# Editing a nanobody against a gammaproteobacterial cell wall assembly protein

Target, the cell wall assembly protein: MDDIIDAEEQILLSLDPEFRQFLLRVSDVVCGSIEPVTVADVNSHTYLPEVAAMAWSLGVSRELIPVCEYQGGYYCADEVGEVVYWKDGEASDEEPWADVWQWAEGVWLDS

Starting nanobody, numbered sequentially along its chain: DVQLQASGGGSVQAGGSLRLSCVASQNISFFKYNGWYRQVPGSQRERVALITDGKPNYAGSVEGRFTISRDNAKNSIYLQMNNLKPEDSAVYYCRAISSQLYWGQGTQVTVSS

In silico complex, binder last:
């Protein structure tokens, strides 16, 4: 989908396959109290490249791609597709989620 | 900066054992968590084992056969691999995460039937 490619070109990173499918399949789903990033609306406050720029400026490592802002930190997908929580310039010591779908079941749907 | 040096790979027959080592250039108590990942050509790296604050977690395909551990005195993270199978053949990478993400260079494990 061209929206995925446009986002990847802006951030200079590739999305893992599960994160790509997540963004394509649930871009219009409203669930819980938190909002995952989108690639479908460049004007959204959750537009992935804009959220990534903010997250990186706040100390999230540059190779991480935010999935969702949460409580002043960010859940981020890494280059192997695992989702780690990052706050105050460092990773959380909680176990990473195996992929964005596991994160969605454990965090997003319960928010 | 932080360097991770992985070693201990090699060739072994099915049913055999290998122990991978990953030596860090800094005190490993600095890391939030450590892991071992593996990659076969044409696939993404997949997690094999993770250890956070002494609590290990394993991929289902290796549970009961592999053990991850840390030795703070030697600044090392280990993966003990027992009862190896041909499907365990891959390049294995150690990983550390703190305020940045670090990868070691790969070490090849080849298991022949």
């Amino acid at each position: 989908m061209d929206d995925i490619i446009d986002a990847e070109e802006q951030i200079l990173l590739s999305l893992d396959p599960e994160f790509r499918q997540f963004l394509l399949r649930v871009s219009d789903v409203v669930c819980g109290s938190i909002e995952p990033v989108t690639v479908a609306d460049v004007n959204s406050h959750t537009y992935l490249p804009e959220v990534a720029a903010m997250a990186w400026s706040l100390g999230v490592s540059r190779e991480l791609i935010p999935v969702c802002e949460y409580q002043g930190g960010y859940y981020c997908a890494d280059e192997v597709g695992e989702v780690v929580y990052w706050k105050d310039g460092e990773a959380s010591d909680e176990e990473p989620w195996a992929d964005v779908w596991q994160w969605a079941e454990g965090v997003w749907l319960d928010s | 900066d932080v360097q991770l040096q992985a070693s201990g790979g090699g060739s072994v027959q099915a049913g055999g054992s290998l122990r991978l080592s990953c030596v860090a250039s800094q005190n490993i108590s600095f890391f939030k968590y450590n892991g071992w990942y593996r990659q076969v050509p044409g696939s993404q790296r997949e997690r094999v084992a993770l250890i956070t604050d002494g609590k290990p977690n394993y991929a289902g395909s290796v549970e009961g056969r592999f053990t991850i551990s840390r030795d703070n005195a030697k600044n090392s993270i280990y993966l003990q691999m027992n009862n190896l199978k041909p499907e365990d053949s891959a390049v294995y990478y150690c990983r550390a995460i703190s305020s940045q993400l670090y990868w070691g260079q790969g070490t090849q494990v080849t298991v022949s039937s």

Every structure and outcome here is a computed prediction, not a laboratory measurement.

## R95G

How would you classify the effect of R95G, in the binder's CDR3, on predicted binding?

Result: Greatly decreased. R95 forms a salt bridge with target D78. Glycine cannot, and the variant has no reliable pose, suggesting that this charge pair anchors the binder.

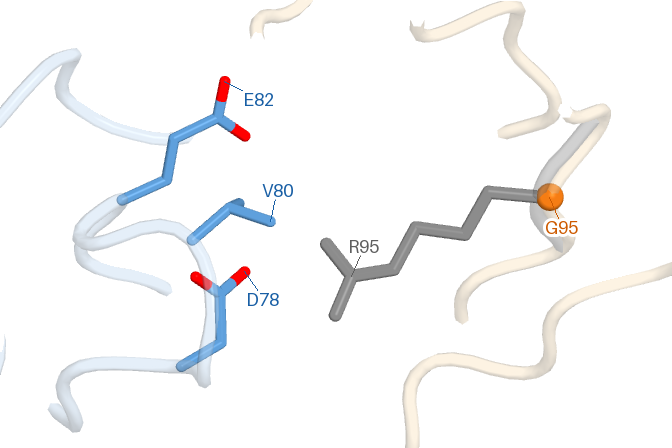
R95G laid onto the incumbent's pose near D78, V80 and E82, with the old side chain gray, the new orange and target residues blue. Only one of the repeated predictions is pictured each time, with dashes for its possible hydrogen bonds; the text goes by what most predictions agree on, which may be fewer bonds.

## S98T

Could S98T, in CDR3, boost binding?

Result: No, predicted binding falls. S98 makes a backbone-to-backbone hydrogen bond with target A91, whereas the threonine variant cannot be placed confidently. A branched side chain may hinder the loop shape this bond requires.

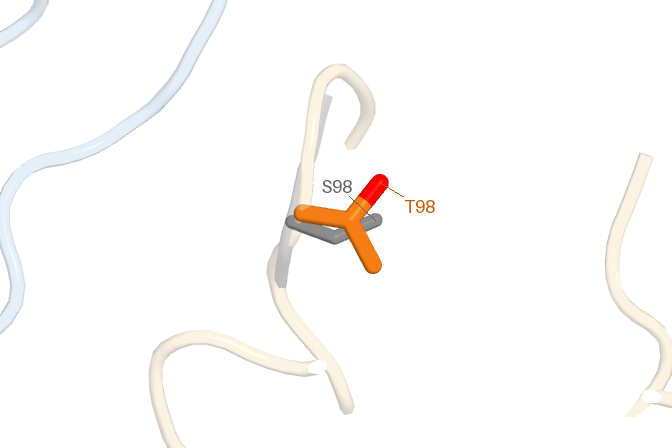
S98T, with no target residue near enough to draw.

## Y33W and Q100G

Are Y33W in CDR1 and Q100G in CDR3, taken together, positive, negative or null for affinity?

Result: Positive in the model, and this variant becomes the incumbent. Y33 rests against target P96. The larger W33 spreads across target D93 through P96 and hydrogen-bonds to the backbone of D93 and E94. Position 100 only grazes target W86 before and after. The contacts point toward tryptophan, but neither edit is tested alone.

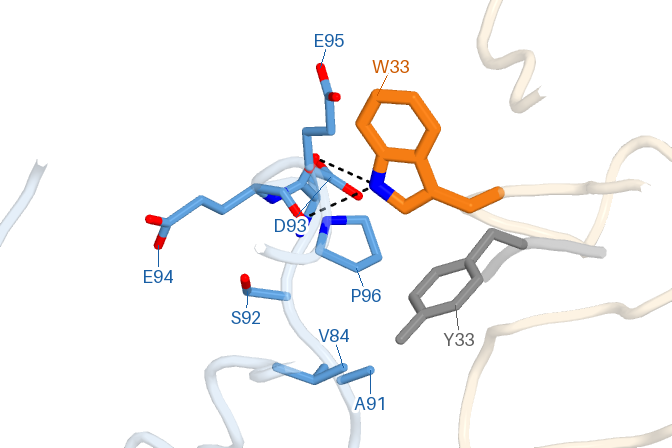
Y33W beside target V84 and A91 through P96.

## R95S

Were the binder to carry R95S, how would it fare against the incumbent?

Result: Far worse, by prediction. The incumbent's R95 pairs with both D78 and E82 of the target. Serine is short and uncharged, and no dependable pose emerges.

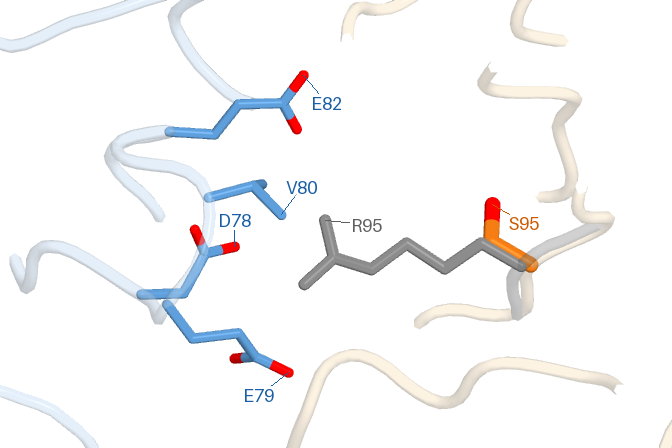
R95S laid onto the incumbent's pose near target D78, E79, V80 and E82.

## R95Q

What consequence does R95Q have for binding?

Result: Predicted binding becomes much weaker, and the pose is again uncertain. Glutamine offers more reach and can donate hydrogen bonds, so the acidic target pair D78 and E82 appears to need the positive charge itself.

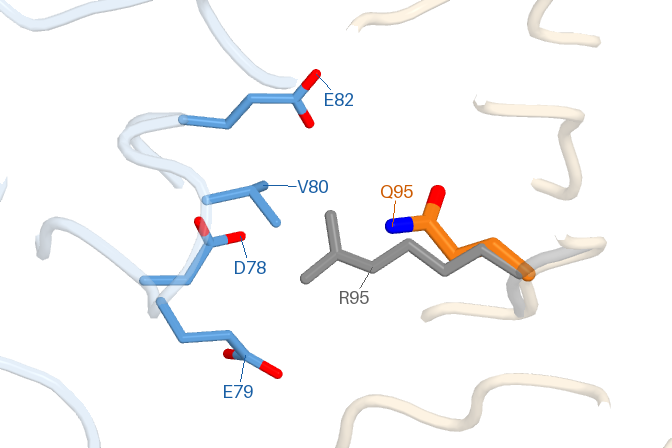
R95Q laid onto the incumbent's pose near target D78, E79, V80 and E82.

## I97V and L101K

Do the CDR3 edits I97V and L101K increase binding, decrease it or leave it unchanged?

Result: Predicted binding decreases sharply, with no trustworthy pose. In the incumbent, I97 only brushes target A91 and P96, while L101 lies against target W86. Putting a charge at that hydrophobic contact is a plausible cause, though the edits are not separated.

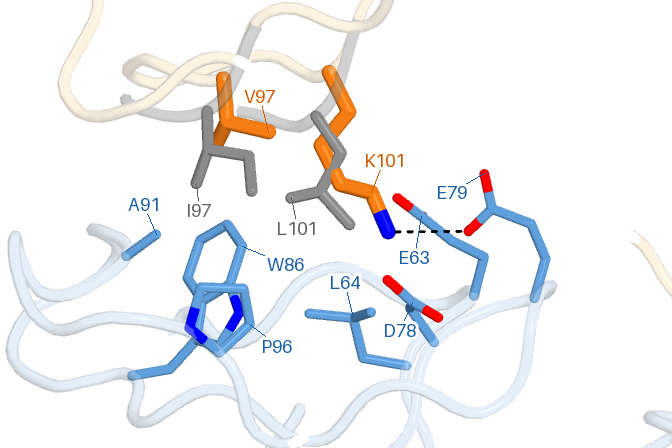
I97V and L101K among target E63, L64, D78, E79, W86, A91 and P96.

## S98G

Could S98G strengthen the interaction?

Result: Yes, the model favors it, and it is carried forward. The backbone bond to target A91 persists, and binder W33 gains a hydrogen bond to the backbone of target S92. With glycine ahead of serine and threonine behind, this position seems to reward backbone freedom and minimal bulk.

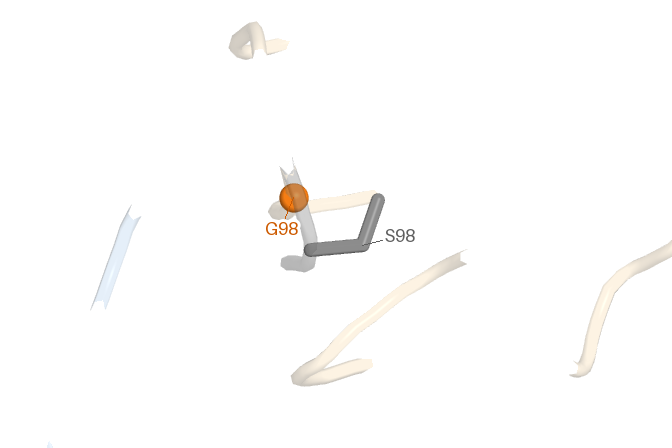
S98G, with no target residue within drawing range.

## L101I

How would you rate L101I for affinity?

Result: Null, as computed, so the incumbent stays. Leucine contacts target E63, L64 and W86. Isoleucine loses E63 but keeps the hydrophobic pair, which is probably the part that matters.

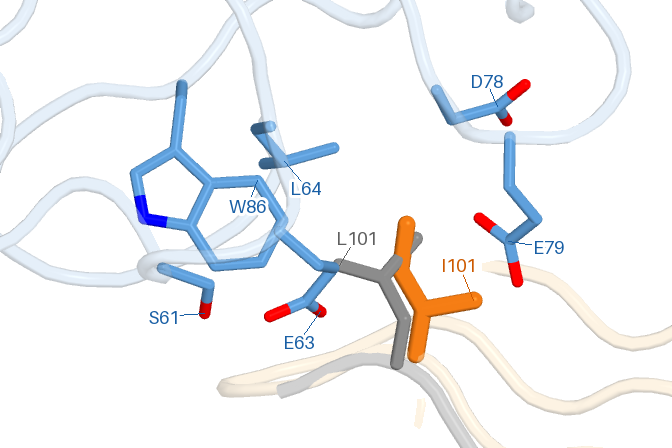
L101I near target S61, E63, L64, D78, E79 and W86.

## G100K

How would a binder carrying G100K compare with the incumbent?

Result: On par in the prediction, and glycine stays. Both residues merely skim target S61 and W86, and lysine finds no acidic partner. Binder R95 loses its salt bridge to target E82 without evident cost.

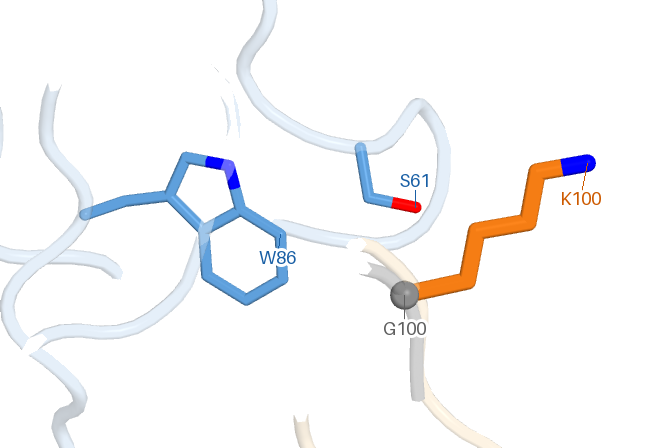
G100K near target S61 and W86.

## K32S and L101I

What do K32S in CDR1 and L101I together do to binding?

Result: Predicted binding weakens. K32 lightly touches target A91, S92 and D93. Serine hydrogen-bonds to the A91 backbone, but binder W33 loses its bond to target S92. I101 again keeps target L64 and W86. Since L101I alone is neutral on this incumbent, K32S is the likely cause, perhaps by removing positive charge beside an acidic loop.

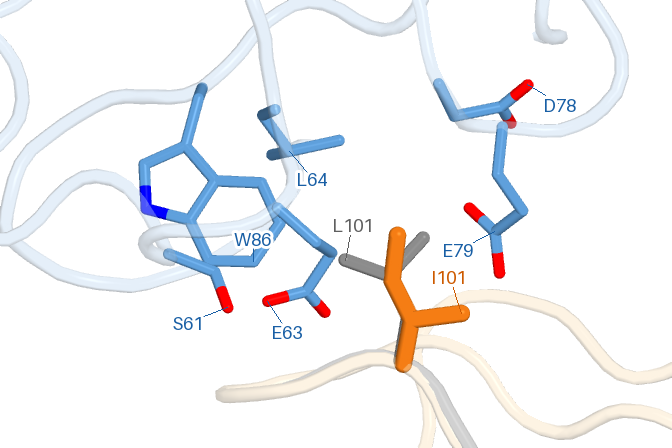
L101I, one edit of the pair, near target S61, E63, L64, D78, E79 and W86.

## N57S

How would you classify the effect of N57S, in CDR2?

Result: Predicted binding increases, making this the incumbent. Serine keeps asparagine's hydrogen bond to target E95 while giving up the packing against it, and binder framework residue R47 now presses against target E82. A smaller donor may let the surfaces settle together better.

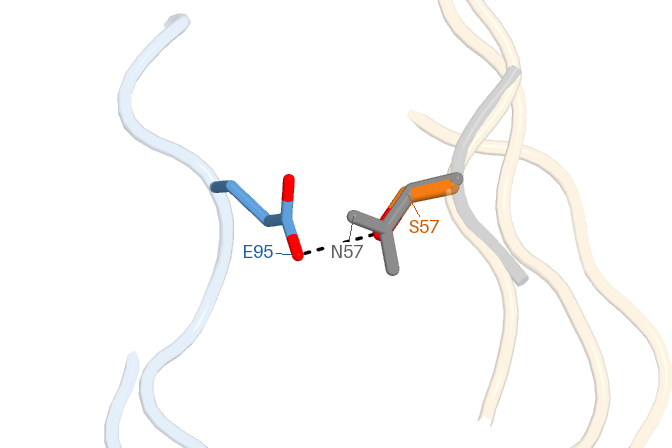
N57S beside target E95.

## K32R

Could K32R improve binding?

Result: No, predicted binding stays level, and lysine remains. K32 now forms a salt bridge with target D93. Arginine keeps it, adds another to target E90 and lies against S92 and D93. The extra contacts bring no clear benefit, suggesting that either positive residue suffices.

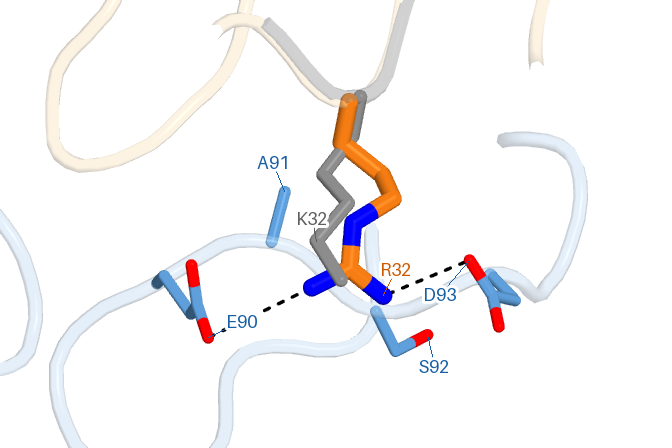
K32R beside target E90 through D93.

## L50F and I97V

How would you rate L50F in CDR2, combined with I97V?

Result: Positive for predicted affinity, and both edits are kept. L50 contacts only target P96, whereas the broad ring of F50 covers E94, E95 and P96. Position 97 remains marginal, with valine grazing target W86 and A91.

Binder K32 and R47 gain packing against target E90 and P96 respectively, while W33 loses its bond to target S92 and its packing with D93 and E94. Aromatic coverage may explain the gain, but neither edit is isolated.

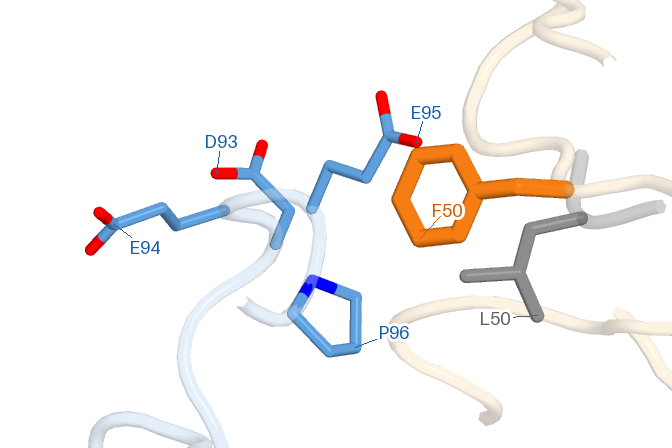
L50F against target D93 through P96.

## K32R with F50 and V97 present

Were the new incumbent to carry K32R, how would it fare?

Result: About the same in the model, so K32 stays. Both side chains form a salt bridge with target E90, although arginine loses lysine's packing there. Again, charge seems more important than shape.

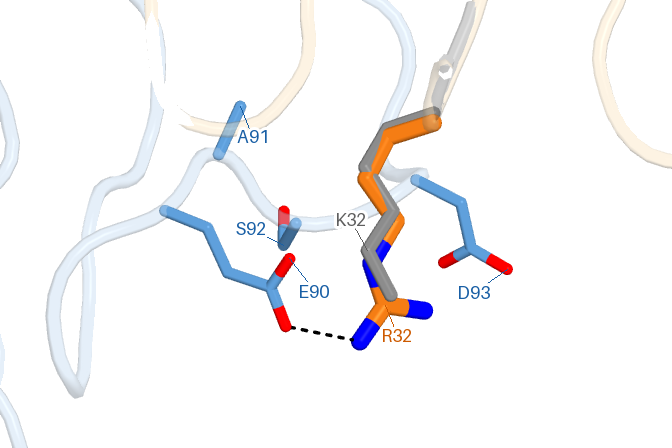
K32R near target E90, A91, S92 and D93.

## V97F

What consequence does V97F have?

Result: Predicted binding becomes far weaker. Valine makes only glancing contact with target W86 and A91. Phenylalanine packs against target V84 and A91, but binder L101 loses target W86. The ring probably crowds the site and disrupts a more useful contact.

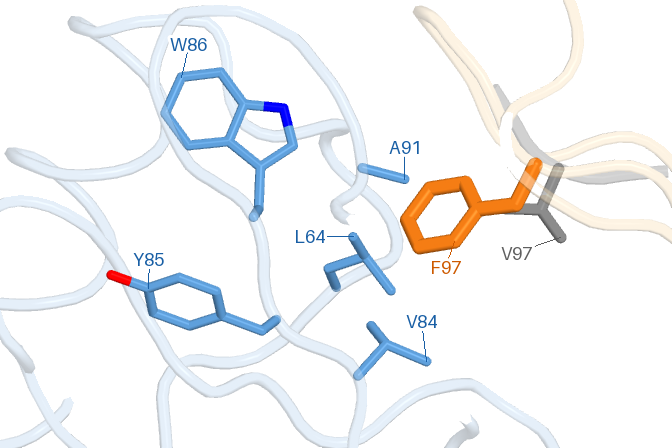
V97F among target L64, V84, Y85, W86 and A91.

## S57T and L101Q

Is binding increased, decreased or unchanged by S57T with L101Q?

Result: Decreased, by prediction. T57 preserves the hydrogen bond to target E95. Q101 hydrogen-bonds to target E63 and E79 but gives up leucine's contacts with L64 and W86, and binder R95 loses its salt bridge to target E79. Small gains at binder K32, W33 and V97 do not compensate. Lost hydrophobic packing would fit the other variants at 101, though S57T may contribute.

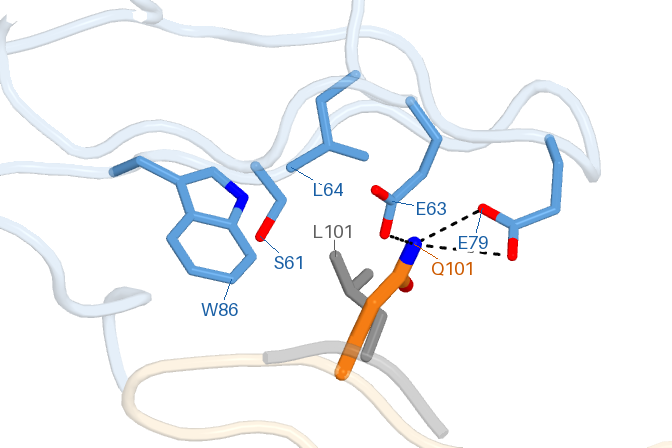
L101Q near target S61, E63, L64, E79 and W86.

## T52S and R95L

Could T52S in CDR2, together with R95L, boost binding?

Result: No, predicted binding drops steeply and the pose becomes unreliable. T52 only brushes target D93, but R95 bridges target D78, E79 and E82. Leucine cannot pair with these acids, which would explain the drop given the earlier edits at 95. The share due to T52S is unknown.

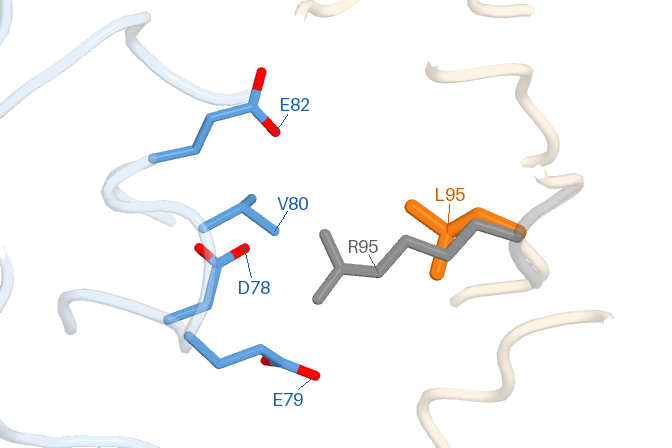
R95L laid onto the incumbent's pose near target D78, E79, V80 and E82.

## F50G and T52S

Are F50G and T52S together positive, negative or null?

Result: Strongly negative for predicted affinity. Glycine has no lasting target contact where F50 covers E94 through P96, while S52 gains a hydrogen bond to the backbone of target D93. Binder K32 and W33 shift their contacts, and framework residues R45 and R47 lose packing against target V80 and E82 respectively. Removing the ring is the likelier cause, though neither edit is tested alone.

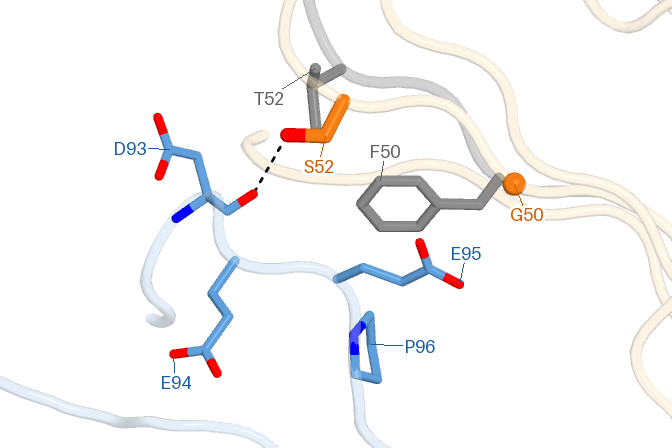
F50G and T52S near target D93 through P96.

## The best design

The best design carries Y33W, L50F, N57S, I97V, S98G and Q100G. It is predicted to bind far better than the start, with a confidently modelled interface.

Its sequence: DVQLQASGGGSVQAGGSLRLSCVASQNISFFKWNGWYRQVPGSQRERVAFITDGKPSYAGSVEGRFTISRDNAKNSIYLQMNNLKPEDSAVYYCRAVGSGLYWGQGTQVTVSS

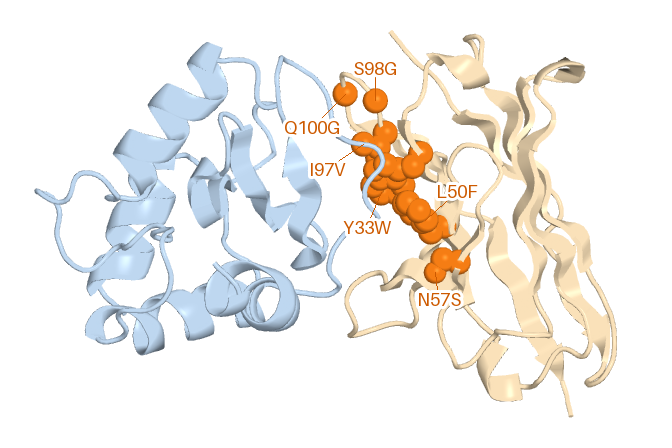
The whole final complex, with the target pale blue, the binder pale orange and side chains that differ from the start as orange spheres.

## What this target wants

The predictions favor positive charge placed directly against the target's acids. Binder R95 meets target D78, E79 and E82, and every variant replacing it fares far worse. Position 32 accepts lysine or arginine near target E90. The unedited framework also takes part: R47 pairs with target E82 and E95, Y37 hydrogen-bonds to E82, W103 hydrogen-bonds to E79, and R45 and W103 contact V80.

They also favor aromatic rings at binder 33 and 50 over target P96 and its neighbors, although both arrive in paired edits. Binder 101 suits leucine or isoleucine against target L64 and W86. Small residues do best at 57, where serine bonds to target E95, and at 98, where glycine bonds through its backbone to target A91. Position 100 appears tolerant.

The predictions argue against removing the charge at 95 or 32, a large ring at 97 and threonine at 98. Less certainly, they disfavor a polar or charged residue at 101 and stripping the side chain from 50.